# Shaping a nanobody against FliS

The target is the flagellar export chaperone FliS from Enterococcus italicus.

Target sequence: MNYQNAQANYLANQILSASPNRLIELLFENAIKQTKLAEMAVEKQDILAIHTHLIKAQKIVSELQQSLNPEVNPELTNDLEALYEFIYQKLVTANINKESKSIQEAQKLLMELLETWQTIMVQQ

Starting nanobody, numbered sequentially along its chain: QVQLVESGGGLVQPGGSLRLSCAASGFTSNNYLMSWVRQAPGEGFEWVSSIYGDFVKLDGDSAKGRFTTSRDDAKNTLYLQMSNLQPEDTGVYYCATQAVIFLAVTDVSWGQGTQVTVSS

Predicted complex (target, then binder):
Amino acid sequence: MNYQNAQANYLANQILSASPNRLIELLFENAIKQTKLAEMAVEKQDILAIHTHLIKAQKIVSELQQSLNPEVNPELTNDLEALYEFIYQKLVTANINKESKSIQEAQKLLMELLETWQTIMVQQ
Amino acid sequence: QVQLVESGGGLVQPGGSLRLSCAASGFTSNNYLMSWVRQAPGEGFEWVSSIYGDFVKLDGDSAKGRFTTSRDDAKNTLYLQMSNLQPEDTGVYYCATQAVIFLAVTDVSWGQGTQVTVSS
């Protein structure tokens, strides 16, 4: 097993701790991007593009759900899990019906989540 | 437990190229952030780049335009393609991973590092 000394590990941990926070922000940004591309595809009646972009958005929301650990902050984590599930189901409904209303609802919630997350990152 | 083994370092002339590899094992899920970090002689650690799945790539300022980070999920291998190397790129390059958990600090797993030396 290859270990680094305790000082090097401590300093590198501080550097890398900020990367997960930035990753979460980018997941929100990318999900929102995919919903915007899906909306454009609905306007063009491009069924394959609608499917492609909504599947990508669904996968990103699933990654956000998997990043939750109820041991860390159980009440907040449970609320976020429910919210992500709601967003996920809106994206599924939009893909089934090929319609913008459910996309826009999911997008609004993702934009609110991004804004909240950015506030948390500043305070940290 | 996660284990990381870097390879591909060596001596190269200024302007040259190297491809670093990091073989990873022991992952229990796909929710790991993988990173390259370097340390020049006598200096602190500098974050080079990070990658998460096929969604996110993050590059540090020193990496922009010259280094490309990629990942082969089938082999659980992280790559750093370095080009136009300069003497200030000399140092030990480490691969590191951590689980991504919302609002949590997770332990970082490190490889042993691979030496990159750029000199004429």
């Amino acid at each position: 097993m290859n270990y680094q000394n305790a000082q090097a590990n401590y300093l590198a941990n501080q550097i890398l701790s900020a990367s997960p926070n930035r990753l979460i922000e980018l997941l929100f940004e990318n999900a929102i991007k995919q919903t915007k591309l899906a909306e454009m595809a609905v306007e063009k009646q491009d069924i394959l593009a609608i499917h492609t972009h909504l599947i990508k958005a669904q996968k990103i929301v699933s990654e956000l759900q998997q990043s939750l650990n109820p041991e860390v902050n159980p009440e907040l984590t449970n609320d976020l899990e429910a919210l992500y599930e709601f967003i996920y189901q809106k994206l599924v409904t939009a893909n089934i019906n090929k319609e913008s209303k459910s996309i826009q609802e999911a997008q609004k919630l993702l934009m609110e989540l991004l804004e909240t997350w950015q506030t948390i990152m500043v305070q940290q | 437990q996660v284990q990381l083994v870097e390879s591909g370092g060596g001596l190269v002339q200024p302007g040259g190229s190297l491809r670093l590899s990091c073989a990873a094992s022991g992952f229990t899920s796909n929710n790991y952030l993988m990173s390259w970090v370097r340390q020049a002689p006598g200096e602190g650690f500098e974050w080079v780049s990070s990658i998460y799945g096929d969604f996110v790539k993050l590059d540090g300022d020193s990496a922009k335009g010259r280094f490309t980070t990629s990942r082969d999920d089938a082999k659980n291998t992280l790559y750093l393609q370095m080009s136009n190397l300069q003497p200030e790129d000399t140092g030990v390059y480490y691969c590191a991973t951590q689980a991504v958990i919302f609002l949590a600090v997770t332990d970082v797993s490190w490889g042993q590092g691979t030496q990159v030396t750029v000199s004429s």

Every structure and binding outcome here is a prediction drawn from a modelled interface, not a measurement.

## The CDR2 and CDR3 loops

Round 1. What happens with K57L in the binder's CDR2 loop, together with I101E and V105P in CDR3?

Prediction: The combination is expected to hurt, so the starting design remains the running best. Neither design can be placed reliably on FliS, which leaves no contacts to explain the difference.

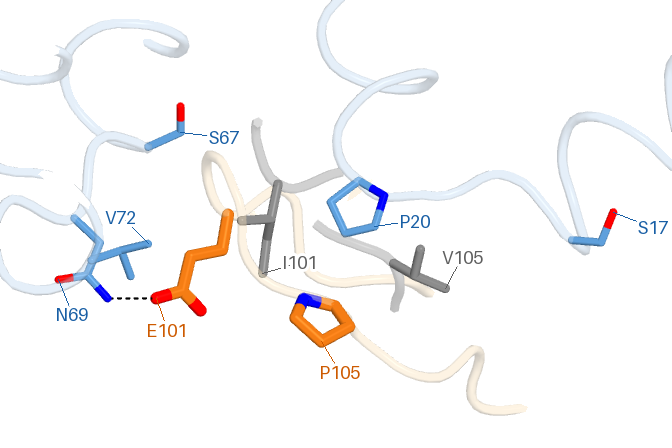
I101E and V105P are shown with target Pro20, Ser67 and Val72, with old side chains gray, new ones orange and target residues blue. Here and below, any dashes link polar atoms that lie close in one sampled model; the description keeps to bonds found in a majority of the models.

Round 2. What does V100K do in CDR3?

Prediction: Predicted binding is weaker, and Val100 stays. A positive charge may suit this position less than a small hydrophobic group does, though there is no dependable pose to confirm it.

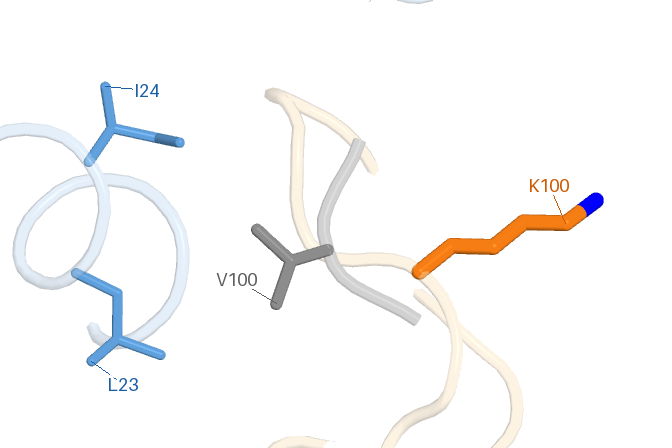
V100K is shown with target Leu23 and Ile24.

Round 3. How does K57R in CDR2 fare?

Prediction: It is predicted to be tolerated, with no real gain, and is not kept. Arginine preserves lysine's positive charge, and the binder's placement remains uncertain.

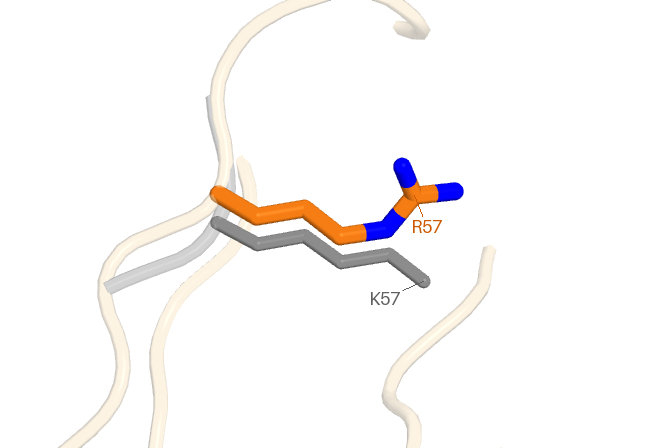
K57R is shown with no target residue near enough to draw.

Round 4. What about A104S in CDR3?

Prediction: The modelled interaction stays about the same, so Ala104 remains. Serine adds a hydroxyl to a small side chain, and no clear pose emerges.

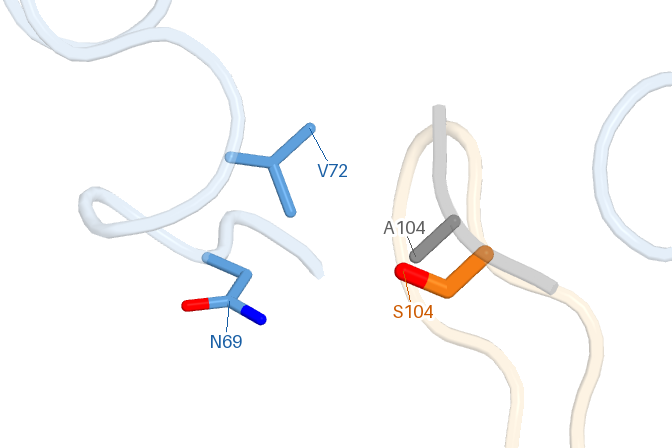
A104S appears with target Asn69 and Val72.

Round 5. What follows from Y52I in CDR2 with A104L and V108L in CDR3?

Prediction: This set is predicted to be damaging and is dropped. It removes an aromatic ring and enlarges two hydrophobic side chains, but without a reliable pose the cause is unclear.

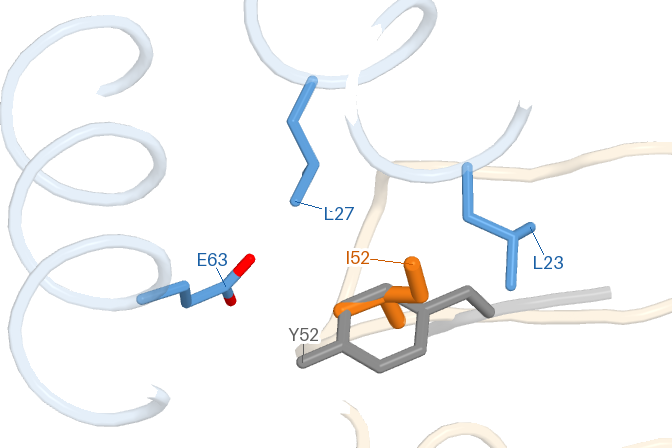
Y52I is shown with target Leu23, Leu27 and Glu63.

## CDR3 and its neighbouring loops

Round 6. How does the binder respond to L33Y in CDR1 with A96Y and F102M in CDR3?

Prediction: The modelled interaction gets weaker, leaving the start as the running best. Two bulky rings arrive and another gives way to a flexible chain, with no trustworthy contacts to show which matters.

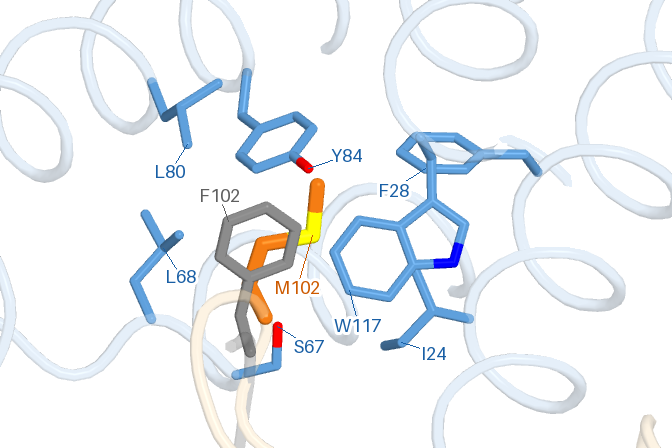
F102M is shown with target Ile24, Leu68, Leu80 and Trp117.

Round 7. What if V56A and K57R in CDR2 accompany V100F in CDR3?

Prediction: Predicted binding is stronger, and all three changes enter the running best. The binder now has a well-defined pose. Its Phe100 lies against target Pro20, Leu23, Ile24 and Ser67, a mostly hydrophobic helical surface suited to a nonpolar ring. Binder Ala56 rests on target Leu26, which Arg57 only grazes.

K57R did little alone, and the ring's contacts make V100F a plausible source of the gain. Its effect cannot be separated from the other changes, however.

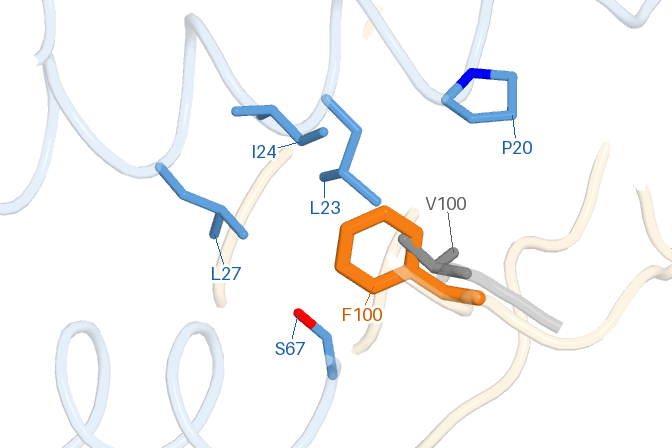
V100F appears with target Pro20, Leu23, Ile24, Leu27 and Ser67.

Round 8. What comes of N31H in CDR1 with Q98F and F102R in CDR3?

Prediction: Together they are expected to hurt greatly, and none is kept. In the running best, binder Asn31 has no steady partner and Gln98 only brushes target Leu16 and Pro20. Binder Phe102, by contrast, nestles among target Ile24, Ser67, Leu68, Leu80 and Trp117, and its backbone hydrogen-bonds to that of Ser67.

The variant loses its defined pose. Putting charged arginine into such oily surroundings is a likely cause, though it is not tested alone.

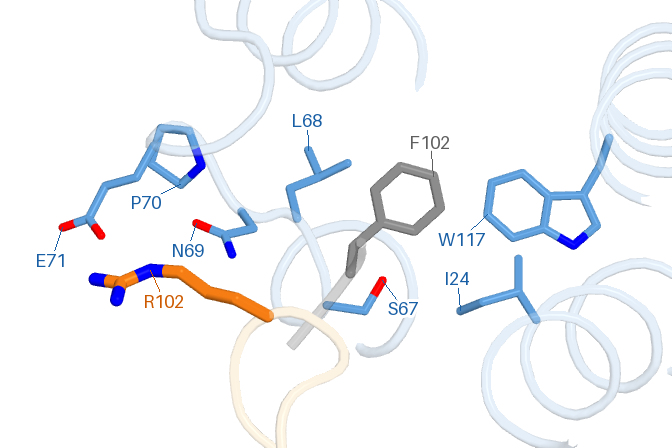
F102R is shown with target Ile24, Ser67, Leu68 and Trp117.

Round 9. Where do Y52V and R57W in CDR2, plus F100I in CDR3, lead?

Prediction: The modelled interaction gets far weaker, and the running best stands. Binder Tyr52 had touched target Leu23 and hydrogen-bonded to Glu63, a bond valine's side chain cannot make. Isoleucine removes the ring at position 100, while tryptophan adds bulk at marginal position 57. Any of these might explain why the pose becomes uncertain.

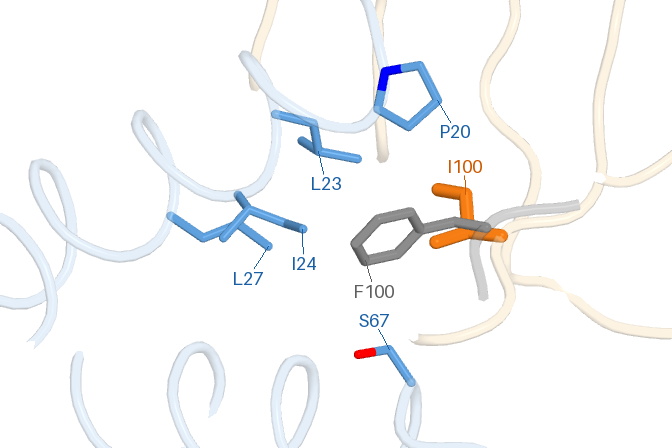
F100I, laid onto the earlier pose, is shown with target Pro20, Leu23, Ile24 and Ser67.

Round 10. What is the effect of F55Y and L58F in CDR2 with F100R in CDR3?

Prediction: Predicted binding is much weaker, so the set is discarded. Beforehand, binder Phe55 meets target Leu27, Lys59, Ile60 and Glu63, and binder Leu58 leans on target Arg22, Leu23 and Leu26. Afterwards no placement is reliable. The larger CDR2 side chains may crowd those helices, and Arg100 would bring charge to a hydrophobic patch.

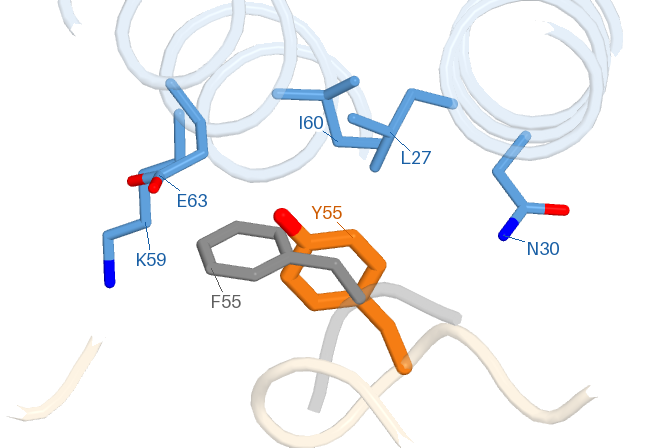
F55Y, overlaid on the earlier pose, appears with target Leu27, Asn30, Lys59 and Ile60.

Round 11. What does F100W do by itself in CDR3?

Prediction: It is predicted to be severely damaging, and Phe100 stays. This single change leaves the pose unresolved. Tryptophan is also aromatic and largely nonpolar, so the site formed by target Pro20, Leu23, Ile24 and Ser67 appears to select for size and shape as well.

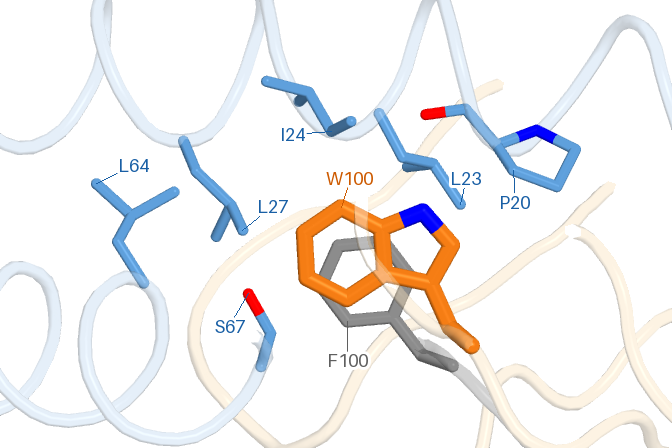
F100W is shown with target Pro20, Leu23, Ile24, Leu64 and Ser67.

## CDR2 and the facing helices

Round 12. How does G53D in CDR2 affect the interface?

Prediction: The change is predicted to be advantageous and joins the running best. Binder Gly53 had no lasting contact, whereas Asp53 forms a salt bridge with target Lys59. That attraction plausibly outweighs repulsion from nearby target Glu63.

Other adjustments may contribute. Binder Asn31 gains a hydrogen bond to the backbone of target Gln66, and binder Ser50 gains one to target Ser19. Binder Leu33 trades contact with target Ser19 for Leu23, while binder Tyr52 loses its contact with Leu23 and its hydrogen bond to Glu63.

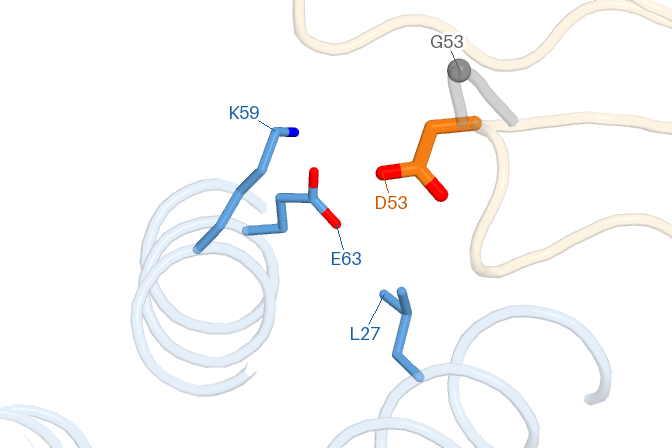
G53D appears with target Leu27, Lys59 and Glu63.

Round 13. What happens when F55D in CDR2 joins F100N and V108Y in CDR3?

Prediction: The modelled interaction becomes much weaker, and the changes are dropped. In the running best, binder Phe55 rests on target Asn30, Lys56 and Ile60, with a backbone hydrogen bond to Asn30. Binder Phe100 also reaches target Leu27, and binder Val108 touches target Asn13 and Leu16. The variant has no clear pose, probably because small polar groups cannot replace the two rings' packing, although the bulkier Tyr108 may contribute.

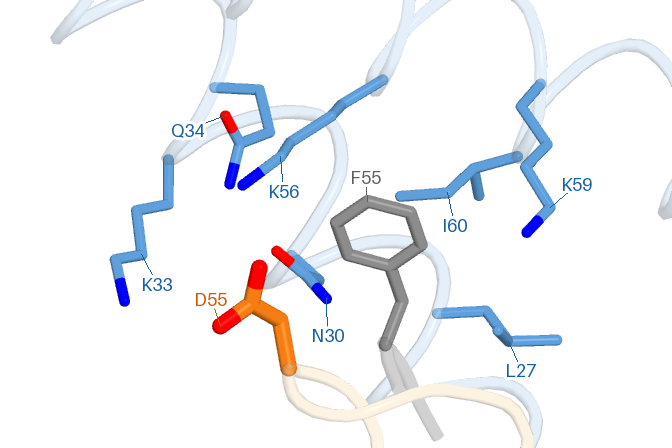
F55D is shown with target Asn30, Lys56, Lys59 and Ile60.

Round 14. What about L58A in CDR2 with F100M and F102R in CDR3?

Prediction: These are expected to hurt badly and are not carried forward. Alanine lacks Leu58's reach toward target Arg22, Leu23 and Leu26, and methionine lacks Phe100's flat ring. Arginine displaces the ring that lay against target Leu68, Leu76, Leu80 and Trp117. Both variants containing F102R lose a reliable pose, which casts suspicion on it without isolating it.

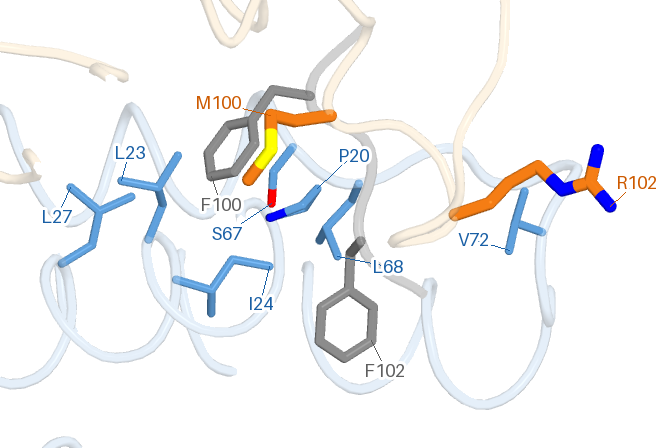
F102R and F100M, laid onto the earlier pose, appear with target Leu23, Ile24, Ser67 and Leu68.

## CDR1 and the adjoining positions

Round 15. How do L33F in CDR1, A56V in CDR2 and F102Y in CDR3 fare together?

Prediction: Predicted binding is far weaker, so the running best is unchanged. The pose shifts. Binder Phe33 keeps target Leu23 but loses Pro20, and Val56 meets target Asn30 instead of Leu23 and Leu27. Binder Tyr102 retains the backbone bond to target Ser67 and contact with Leu68, but loses Leu76, Leu80 and Trp117.

The hydrogen bonds from binder Asn31 and Ser50 also disappear, although Asp53 now lies against target Lys59 and clear of Glu63. The enlarged side chains may fit poorly together, with tyrosine's hydroxyl perhaps unwelcome in a nonpolar pocket.

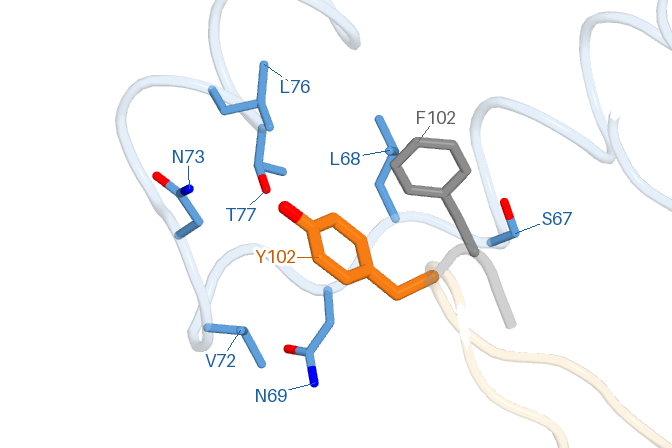
F102Y is shown with target Ser67, Leu68, Val72 and Leu76.

Round 16. What does N31Q do alone in CDR1?

Prediction: Predicted binding is essentially unchanged, and Asn31 stays. The longer amide still touches target Gln66 and hydrogen-bonds to it, though no longer to its backbone. Binder Tyr52 regains its bond to target Glu63 while Asp53 loses the salt bridge to target Lys59, so gains and losses may cancel.

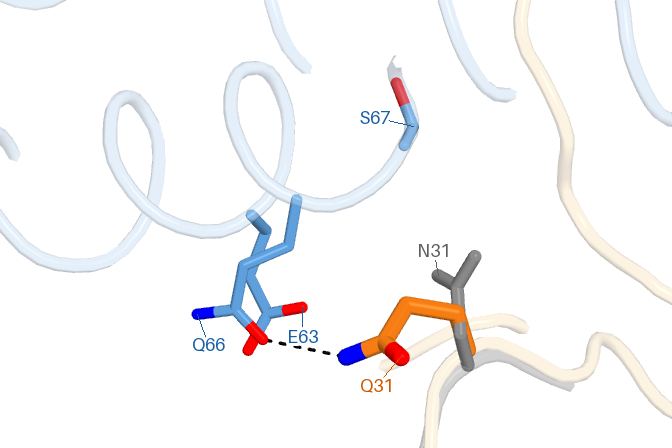
N31Q appears with target Glu63, Gln66 and Ser67.

Round 17. What if N31Q and L33I in CDR1 come with Y52F in CDR2?

Prediction: The trio is expected to help and gives the new running best. Binder Gln31 touches target Gln66 without Asn31's hydrogen bond, and Ile33 preserves contact with target Pro20 and Leu23. Binder Phe52, lacking tyrosine's hydroxyl, meets target Leu27 as well as Glu63.

Elsewhere, binder framework residues Phe45 and Trp47 gain contact with target Leu11 and Leu16 respectively, and binder Val108 gains a backbone hydrogen bond to target Asn9. Binder Phe102 loses target Leu76, and binder Trp110 loses target Leu16. Since N31Q alone made little difference, a better hydrophobic fit at positions 33 and 52 is a reasonable inference, but neither change is isolated.

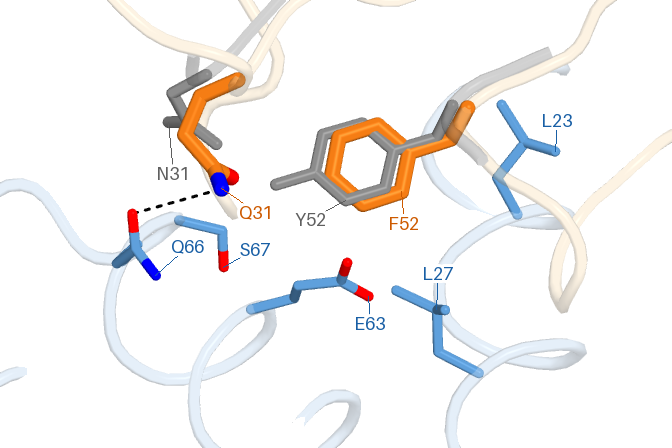
Y52F and N31Q are shown with target Leu23, Leu27, Glu63 and Gln66.

## The whole interface

The overall best design carries N31Q, L33I, Y52F, G53D, V56A, K57R and V100F, and its predicted binding is far stronger than that of the start.

Final sequence: QVQLVESGGGLVQPGGSLRLSCAASGFTSNQYIMSWVRQAPGEGFEWVSSIFDDFARLDGDSAKGRFTTSRDDAKNTLYLQMSNLQPEDTGVYYCATQAFIFLAVTDVSWGQGTQVTVSS

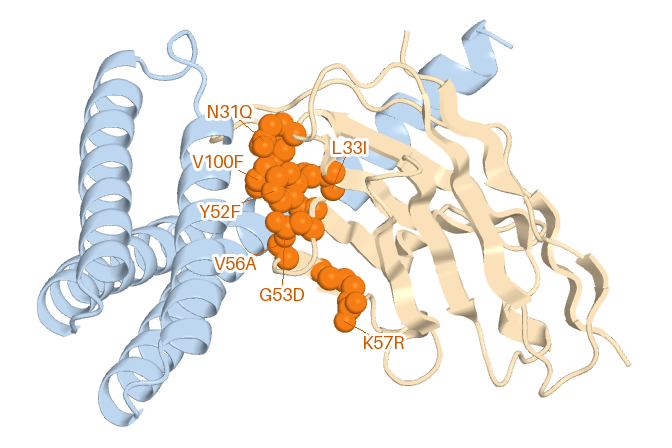
The final complex shows the target in pale blue and the binder in pale orange, with side chains that differ from the start as orange spheres.

The predictions favor closely fitted hydrophobic side chains against the FliS helices. In CDR3, that means phenylalanine at 100 for target Pro20, Leu23, Ile24 and Leu27, and at 102 for target Leu68, Leu80 and Trp117. Binder Ile33, Phe52, Ala56 and Leu58 extend the packing around target Leu23 and Leu27, while binder Phe55 reaches target Ile60. The framework aromatics Phe45, Trp47 and Trp110, never varied here, cover the target from Ala8 to Leu16.

Among polar groups, the predictions favor aspartate at binder position 53, opposite target Lys59, and accept either asparagine or glutamine at 31. They argue against tryptophan or lysine at 100. Less directly, from combined changes, they also disfavor the other replacements tried for Phe100, arginine or tyrosine at 102, aspartate or tyrosine at 55, and shrinking or enlarging Leu58.